The target was a putative steroid delta-isomerase from an unclassified Nitrospira, and the sequence used may be just one domain of the protein. The site of interest combined two helical stretches with neighbouring loops, and the binder was a nanobody of 112 residues.

Target sequence: MTSENVPAVVARYFSAIGEMDPDAWAACFAEQGTSYEPGSPTPLQGHAALRQFLAGVLGAFEKITMTQDHVFLSGNRVAVKFTGRGTGKNGRAVVFEGIDVFEINQEGKIQTMWGYWNPAAMMAQLQG

Starting nanobody: EVQLVESGGGLVQAGGSLRLSCVASGIDIELSSFAWYRQPPGNERDWVATIYADYTTYADSVKGRFTVSRDNAKNTLYLQMNSLEPEDTATYYCWDLFFGIWGQGTLVTVSS

The two are predicted to dock like this:
């Protein structure tokens, strides 16, 4: 399944997660880019905060694969329904789903992202 | 149920030390990612330190003085605070990234 109509930066966002590369992931955002994540007590603003957040999530995993199941584009906004499949460091498999909504700026970077997923449910799978 | 409970706060003289504890229930601390935050009187909560897997990071203001650690057998996180300064006075909170929950906090007062 091709991502030909998906902005390159959105495709890179998901591939960076699969590569377990928080630096590459953060670089997808504008320098002052913001992410609204369900697990964060405040909006994540700037590359340092973004990198730390993803590193914290990835810390539970030995490997993870992200699939873009459906992509919807409207102007500079992109909504992606994704599936994540991972193996925890304890060897347990997890499957989780969510929606990420992106606002892309005129430089082709993510200006704002809103994440809709359930970190608690994912961790519950890992803990058994 | 998922719960975090901080303890170990108190009154200490500048230059002193305290060790804070955060006991987790319903959360496996080996698998999850945690942070310590503090809220000085009349101010917003500030990030202090994060622990995930074997990685730790610290705010510049506490680097070299504070250390996070964990005891997996007791499902407990620790914040060792050394060389305390009056500016460290705050309510300290433990926070879990995945469950998005806070403890109730423990007050640390550093007097000059």

Residues are numbered sequentially along each chain, without an antibody numbering scheme. Every structure and outcome here was computed, and none was confirmed by experiment.

In the starting model, the nanobody's CDR3 loop set L97 against the target's F53 and G56, while its F98 and F99 met the helix carrying target M123. CDR1 reached the target's G56, N90, M123 and Q127, and CDR2 lay over target A55 and G56. The binder's W95 and framework W102 both leaned on P41 in a target loop. A script chose the mutations, making each mutant from the best sequence so far, which we call the working design.

The first mutant changed S to G at position 32 and T to I at position 57, and its affinity was estimated to be far lower than that of the starting design. Both original residues were peripheral, with S32 grazing the target's M123 and T57 grazing its Q52. The mutant could not be placed reliably on the target. Glycine may have loosened CDR1, but such faint contacts did not explain so large a drop.

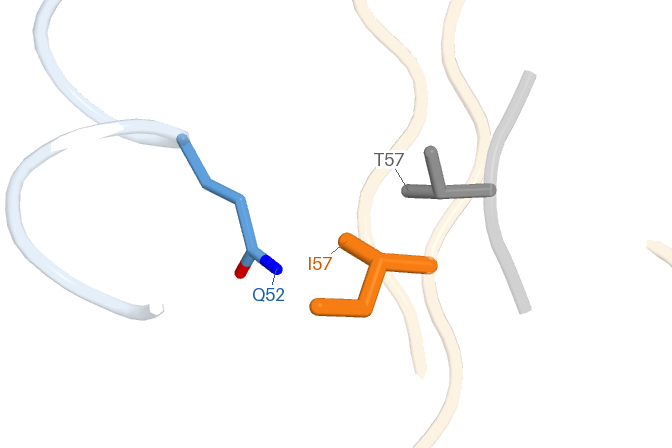
T to I at binder position 57 is shown with target Q52, with the old side chain in gray, the new one in orange and the target in blue. Each close-up shows one of several predicted models, with close polar atoms joined by dashes; some don't hold up in repeat predictions, and the text doesn't count them.

With T to D at position 57 and L to R at position 97 in place, the target was predicted to be engaged less well than by the working design. The aspartate stayed at the fringe. The arginine kept leucine's contacts with target F53 and G56 and added a hydrogen bond to the backbone of target G39. CDR2 gained contacts with target A55, but CDR1 lost some of its hold on target M123 and Q127. The new bond may not have repaid the cost of putting a charge beside a nonpolar surface.

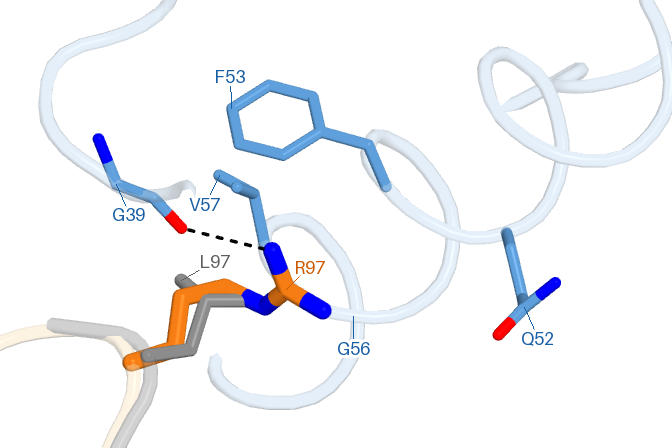
L to R at binder position 97 is shown with target G39, Q52, F53, G56 and V57.

Carrying G to H at position 26 and S to Q at position 33, the binder was expected to bind far worse than the working design. The backbone of G26 had hydrogen-bonded to target Q127, and S33 had bonded to the backbone of target G56. No dependable binding mode emerged. A glycine on a helix lets a partner come very close, so glutamine may have been too long for that spot, though the histidine could also have contributed.

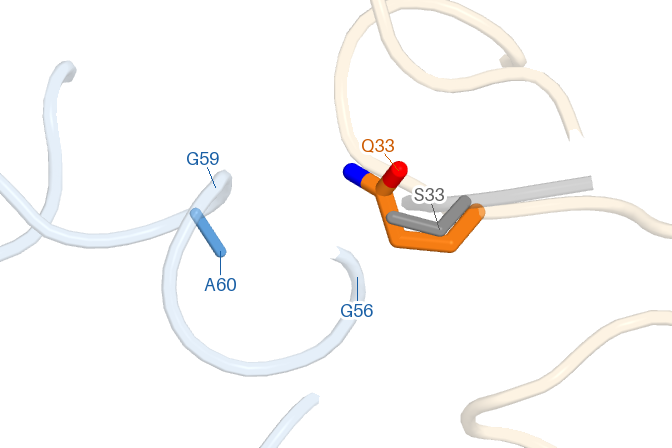
S to Q at binder position 33 appears with target G56, G59 and A60.

Judged against the working design, F to L at position 98 with F to M at position 99 greatly diminished predicted binding. F98 had nestled among the target's V57, A60, P119, M122 and M123, with a main-chain hydrogen bond to its A120. F99 had covered target A120, M123 and Q127. The mutant's placement was uncertain. Both replacements were still hydrophobic, which suggested that this patch also needed the breadth of at least one aromatic ring.

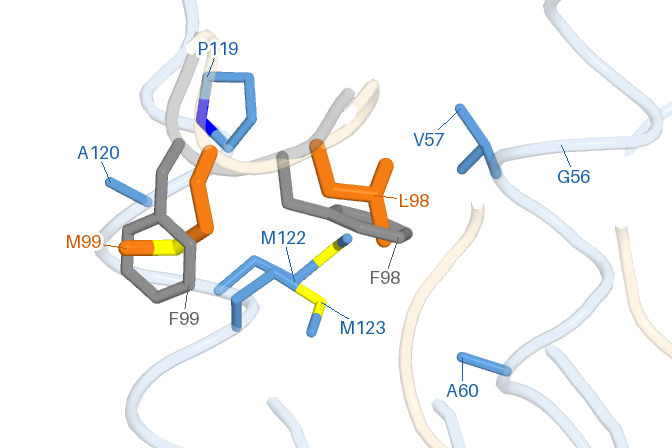
F to L at binder position 98 and F to M at 99 are drawn with target residues including V57, P119, A120 and M123.

In the computational screen, L to F at position 97 with F to Y at position 98 was predicted to weaken binding sharply. The original pair had spanned the nonpolar surface from target F53 to M123, and the mutant yielded no trustworthy complex. Enlarging two neighbours at once may have crowded the tip of CDR3.

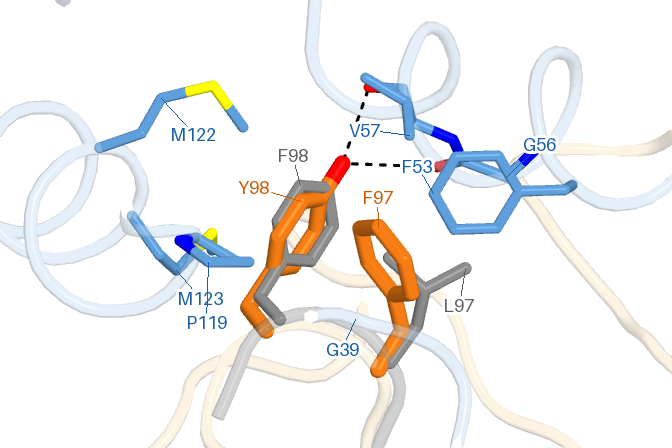
L to F at binder position 97 and F to Y at 98 are shown with target residues including F53, V57 and M123.

For G to K at position 26 and W to Y at position 95, the affinity prediction was a decline from the working design. The lysine lost glycine's hydrogen bond to target Q127. Tryptophan had stretched across target G39, S40 and P41, whereas the smaller tyrosine reached only the proline. Binder S33 also lost its bond to target G56, and gains elsewhere, such as binder I27 meeting target Q127, apparently did not compensate.

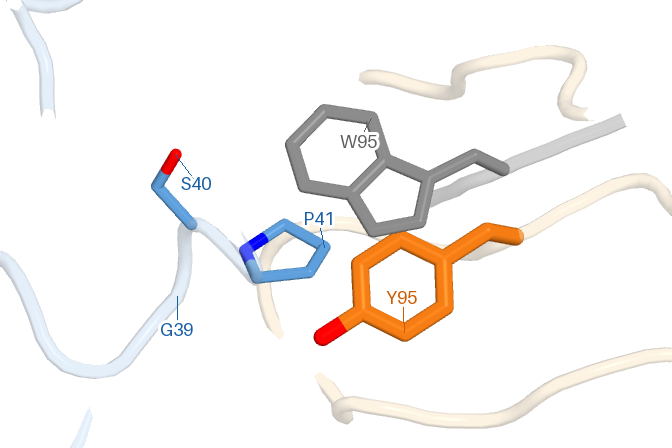
W to Y at binder position 95 appears with target G39, S40 and P41.

The mutant with D to L at position 28 and F to I at position 98 had an estimated affinity far below that of the working design. D28 had rested against target Q127 and hydrogen-bonded to it through the backbone. No reliable arrangement was found for the mutant. Isoleucine, shorter and branched near the main chain, plausibly could not fill the space that phenylalanine had occupied between target V57 and M123.

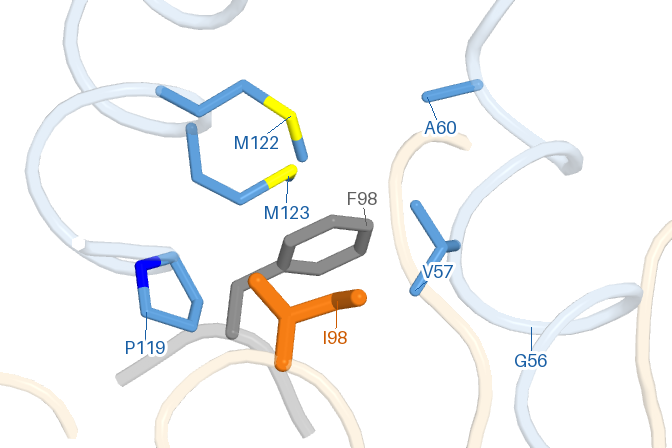
F to I at binder position 98 is drawn with target G56, V57, A60, P119, M122 and M123.

With D to I at position 28 and S to I at position 33, modelled engagement of the target was much poorer than the working design's. The binder's position was too uncertain to read new contacts from. Isoleucine has no hydroxyl, however, so at position 33 it could not have reproduced serine's side-chain bond to the backbone of target G56.

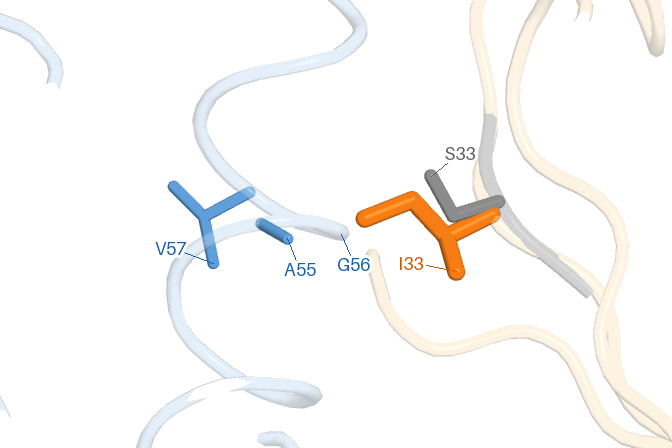
S to I at binder position 33, laid onto the earlier design's pose, is shown with target A55, G56 and V57.

Carrying D to I at position 28 and A to G at position 53, the binder was predicted to bind better than the working design. I28 kept both the packing and the backbone hydrogen bond with target Q127, neither of which required an acidic side chain. G53 gave up alanine's glancing contact with target G59 and K89, and the binder's framework Y37 settled against target P41. These modest shifts did not reveal which mutation helped, but the result pointed to position 33 as the likelier problem in the previous mutant. Both I28 and G53 entered the working design.

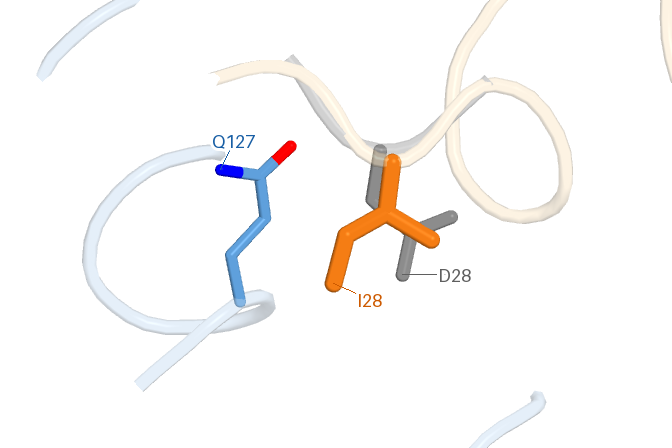
D to I at binder position 28 appears with target Q127.

Relative to this new working design, F to Y at position 98 with G to S at position 100 reduced computed binding. Tyrosine kept most of phenylalanine's contacts and hydrogen-bonded to the backbone of target V57, but lost target A60. Serine bonded to the backbone of target P38, where glycine had only brushed the adjacent G39. Burying a hydroxyl means stripping water from it, and in the nonpolar patch around position 98 that may have cost more than the bonds returned.

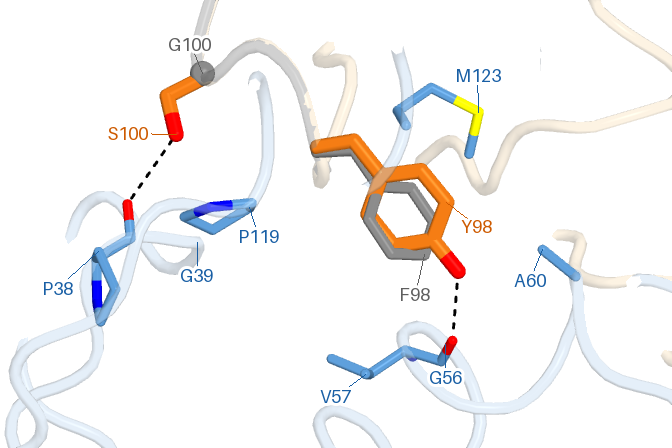
F to Y at binder position 98 and G to S at 100 are shown with target residues including P38, G39, V57 and A60.

Changing F to N at position 98 and F to Y at position 99 was predicted to weaken binding severely. Both phenylalanines had lain against target M123, and without them no convincing complex formed in the model. Small, polar asparagine seemed a particularly poor match for that hydrophobic surface, although its effect could not be separated from the tyrosine's.

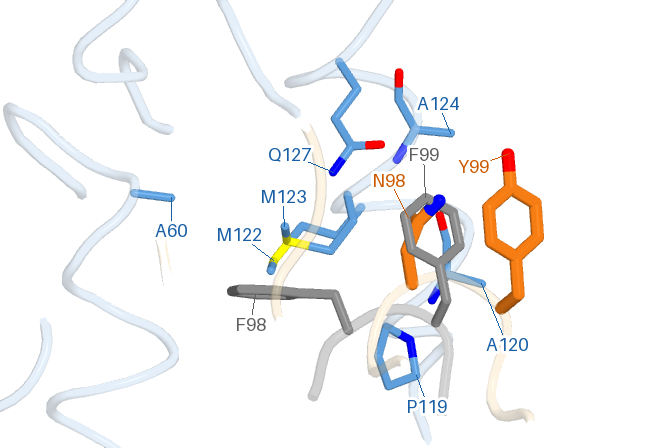
F to N at binder position 98 and F to Y at 99 are drawn with target residues including P119, A120, M123 and Q127.

For Y to F at position 52 and W to F at position 95, the forecast was a steep fall in affinity from the working design. Binder Y52 had covered target A55 and G56, and W95 had rested on target S40 and P41. The mutant had no well-defined placement. A smaller ring at 95 may have covered the target loop less well, while the old contacts offered no clear role for the hydroxyl lost at 52.

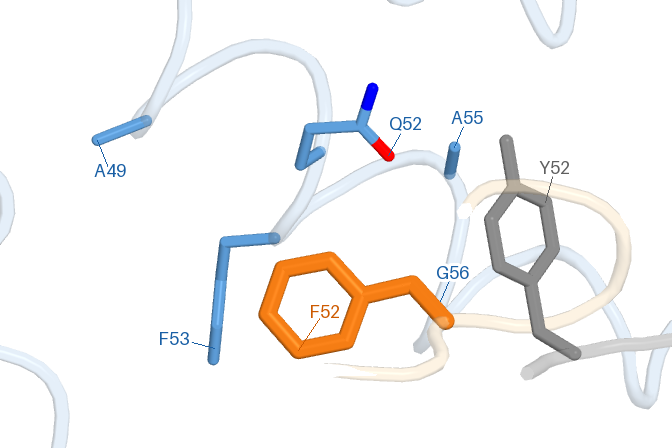
Y to F at binder position 52 appears with target A49, Q52, F53, A55 and G56.

Affinity with Y to K at position 52 and W to Y at position 95 was estimated to be much lower than that of the working design. Again the complex could not be modelled with confidence. Flexible, charged lysine was probably a poor substitute for a ring lying over the target's small A55 and G56, and tyrosine at 95 had already shown a shorter reach than tryptophan.

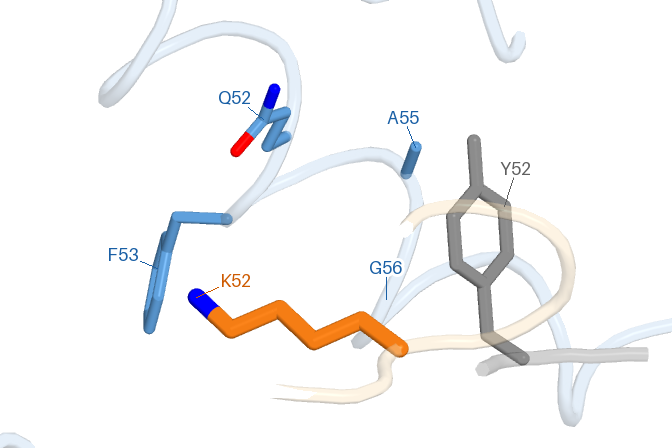
Y to K at binder position 52 is shown with target Q52, F53, A55 and G56.

With I to V at position 29 and L to W at position 97, the target was expected to be held less tightly than by the working design. Position 29 made no lasting contact before or after. The tryptophan reached widely, touching target E37, S40, F53, V57, W117 and P119. Meanwhile binder S33 lost both its bond and its packing with target G56, and binder L31 left target N90. The large ring seemed to win its contacts at the expense of CDR1.

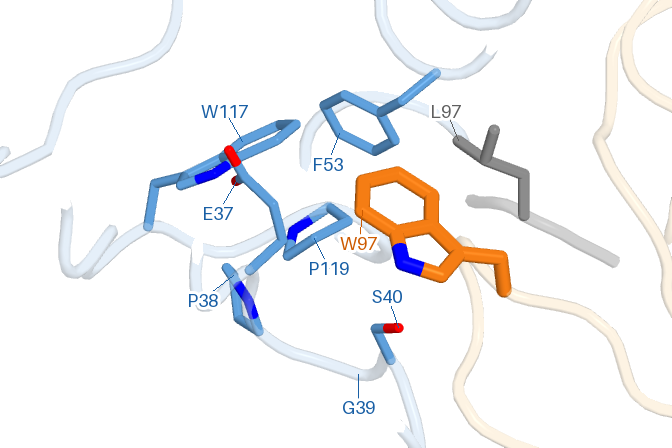
L to W at binder position 97 is drawn with target residues including E37, S40, F53, W117 and P119.

Carrying S to T at position 33 and G to T at position 100, the binder was computed to bind better than the working design. T33 preserved the hydrogen bond to the backbone of target G56 while adding only a methyl group. T100 lightly touched target P38, G39 and P119. Nearby, binder W95 gained packing and a hydrogen bond to the backbone of target G39, and binder L97 reached target V57. Together the threonines may have seated CDR3 more snugly, and both were carried forward.

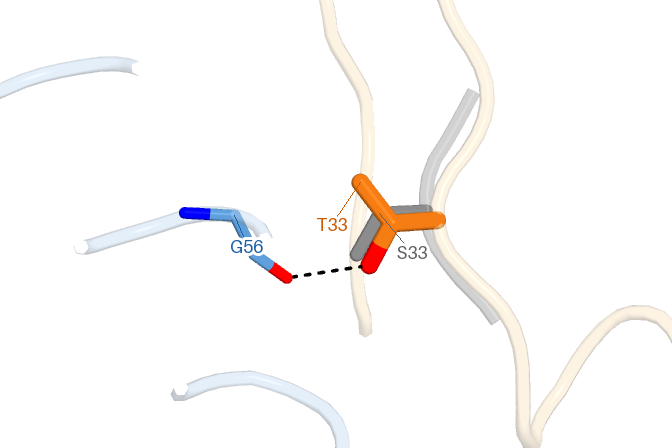
S to T at binder position 33 appears with target G56.

Judged against the updated working design, I to L at position 27 with L to K at position 97 conferred greatly diminished predicted binding. Either residue at 27 only skimmed target Q127. The lysine hydrogen-bonded to the backbone of target G39 but lost leucine's contact with target V57, and binder W95 lost its own hold on that glycine. As with arginine earlier, a charged residue here found a polar partner yet appeared ill suited to its surroundings.

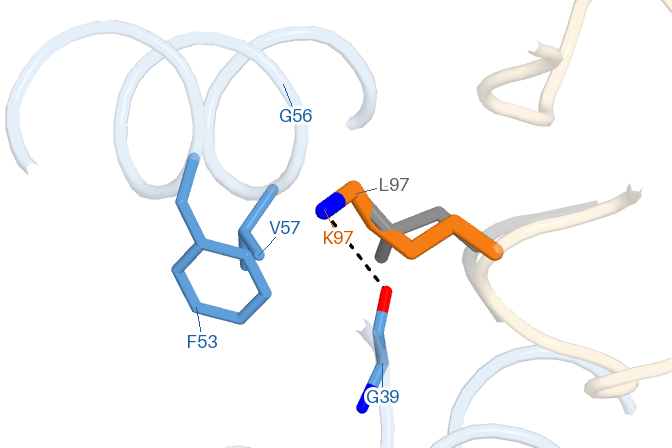
L to K at binder position 97 is shown with target G39, F53, G56 and V57.

In the screen, I to V at position 27 with L to F at position 97 was predicted to weaken binding. Position 27 remained marginal. Phenylalanine met target F53 and G56 but gave up the target's G39 and V57, suggesting that a flat ring bridged the loop and helix less well than branched leucine did.

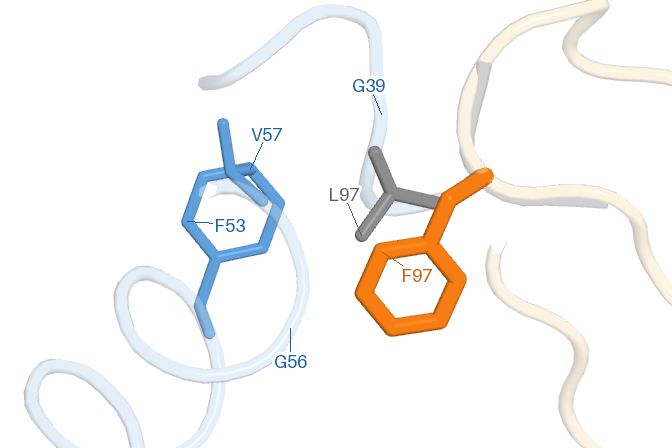
L to F at binder position 97 is drawn with target G39, F53, G56 and V57.

For Y to E at position 52 and L to F at position 97, predicted affinity showed a large decline from the working design. Tyrosine had extended over target A55, G56 and G59, of which glutamate retained only G56. The phenylalanine was left with target F53 alone. Because the previous mutant shared that phenylalanine and suffered less, the glutamate probably accounted for the extra loss.

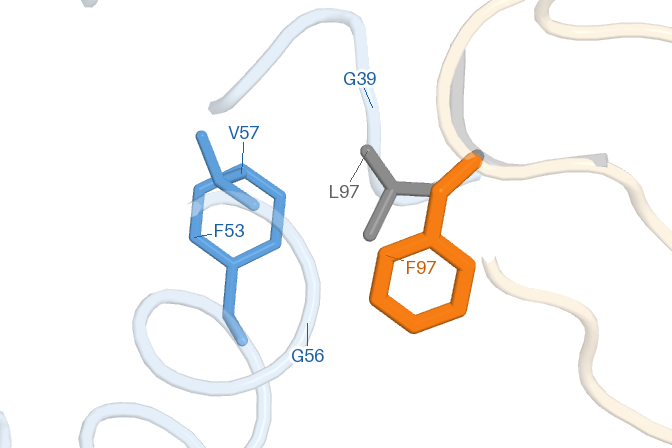
L to F at binder position 97 appears in this mutant with target G39, F53, G56 and V57.

The best design overall combined D to I at position 28, S to T at position 33, A to G at position 53 and G to T at position 100. It was predicted to bind far better than the starting nanobody, with a confidently modelled interface.

Final sequence: EVQLVESGGGLVQAGGSLRLSCVASGIIIELSTFAWYRQPPGNERDWVATIYGDYTTYADSVKGRFTVSRDNAKNTLYLQMNSLEPEDTATYYCWDLFFTIWGQGTLVTVSS

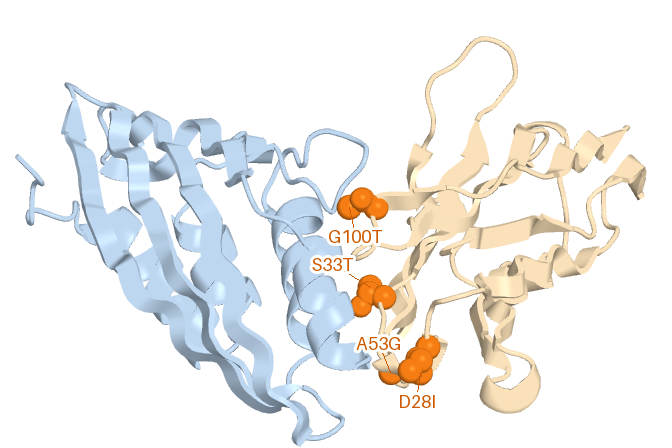
The whole final complex is shown with the target in pale blue, the binder in pale orange and the side chains that differ from the start as orange spheres.

For this target, the predictions favored a closely fitted hydrophobic CDR3. That meant phenylalanines at binder positions 98 and 99 against the surface around target M123, leucine at 97 between target G39, F53 and V57, and tryptophan at 95 along target G39 and P41. Around that core they favored tyrosine at 52 over the small residues of the target helix, and a short hydroxyl-bearing side chain at 33 to bond with the backbone of target G56. At the edges, binder G26 and I28 held target Q127 through backbone hydrogen bonds, while framework Y37 and W102 rested on target P41.

The predictions argued against charge or aromatic bulk at binder position 97, smaller or more polar residues at 98, smaller rings at 95, charge at 52, and long or purely nonpolar side chains at 33. Since the mutations came in pairs, each of these preferences remained an inference. A new hydrogen bond was no guarantee of better predicted binding, and the gains came from changes around the core that left its hydrophobic side chains intact.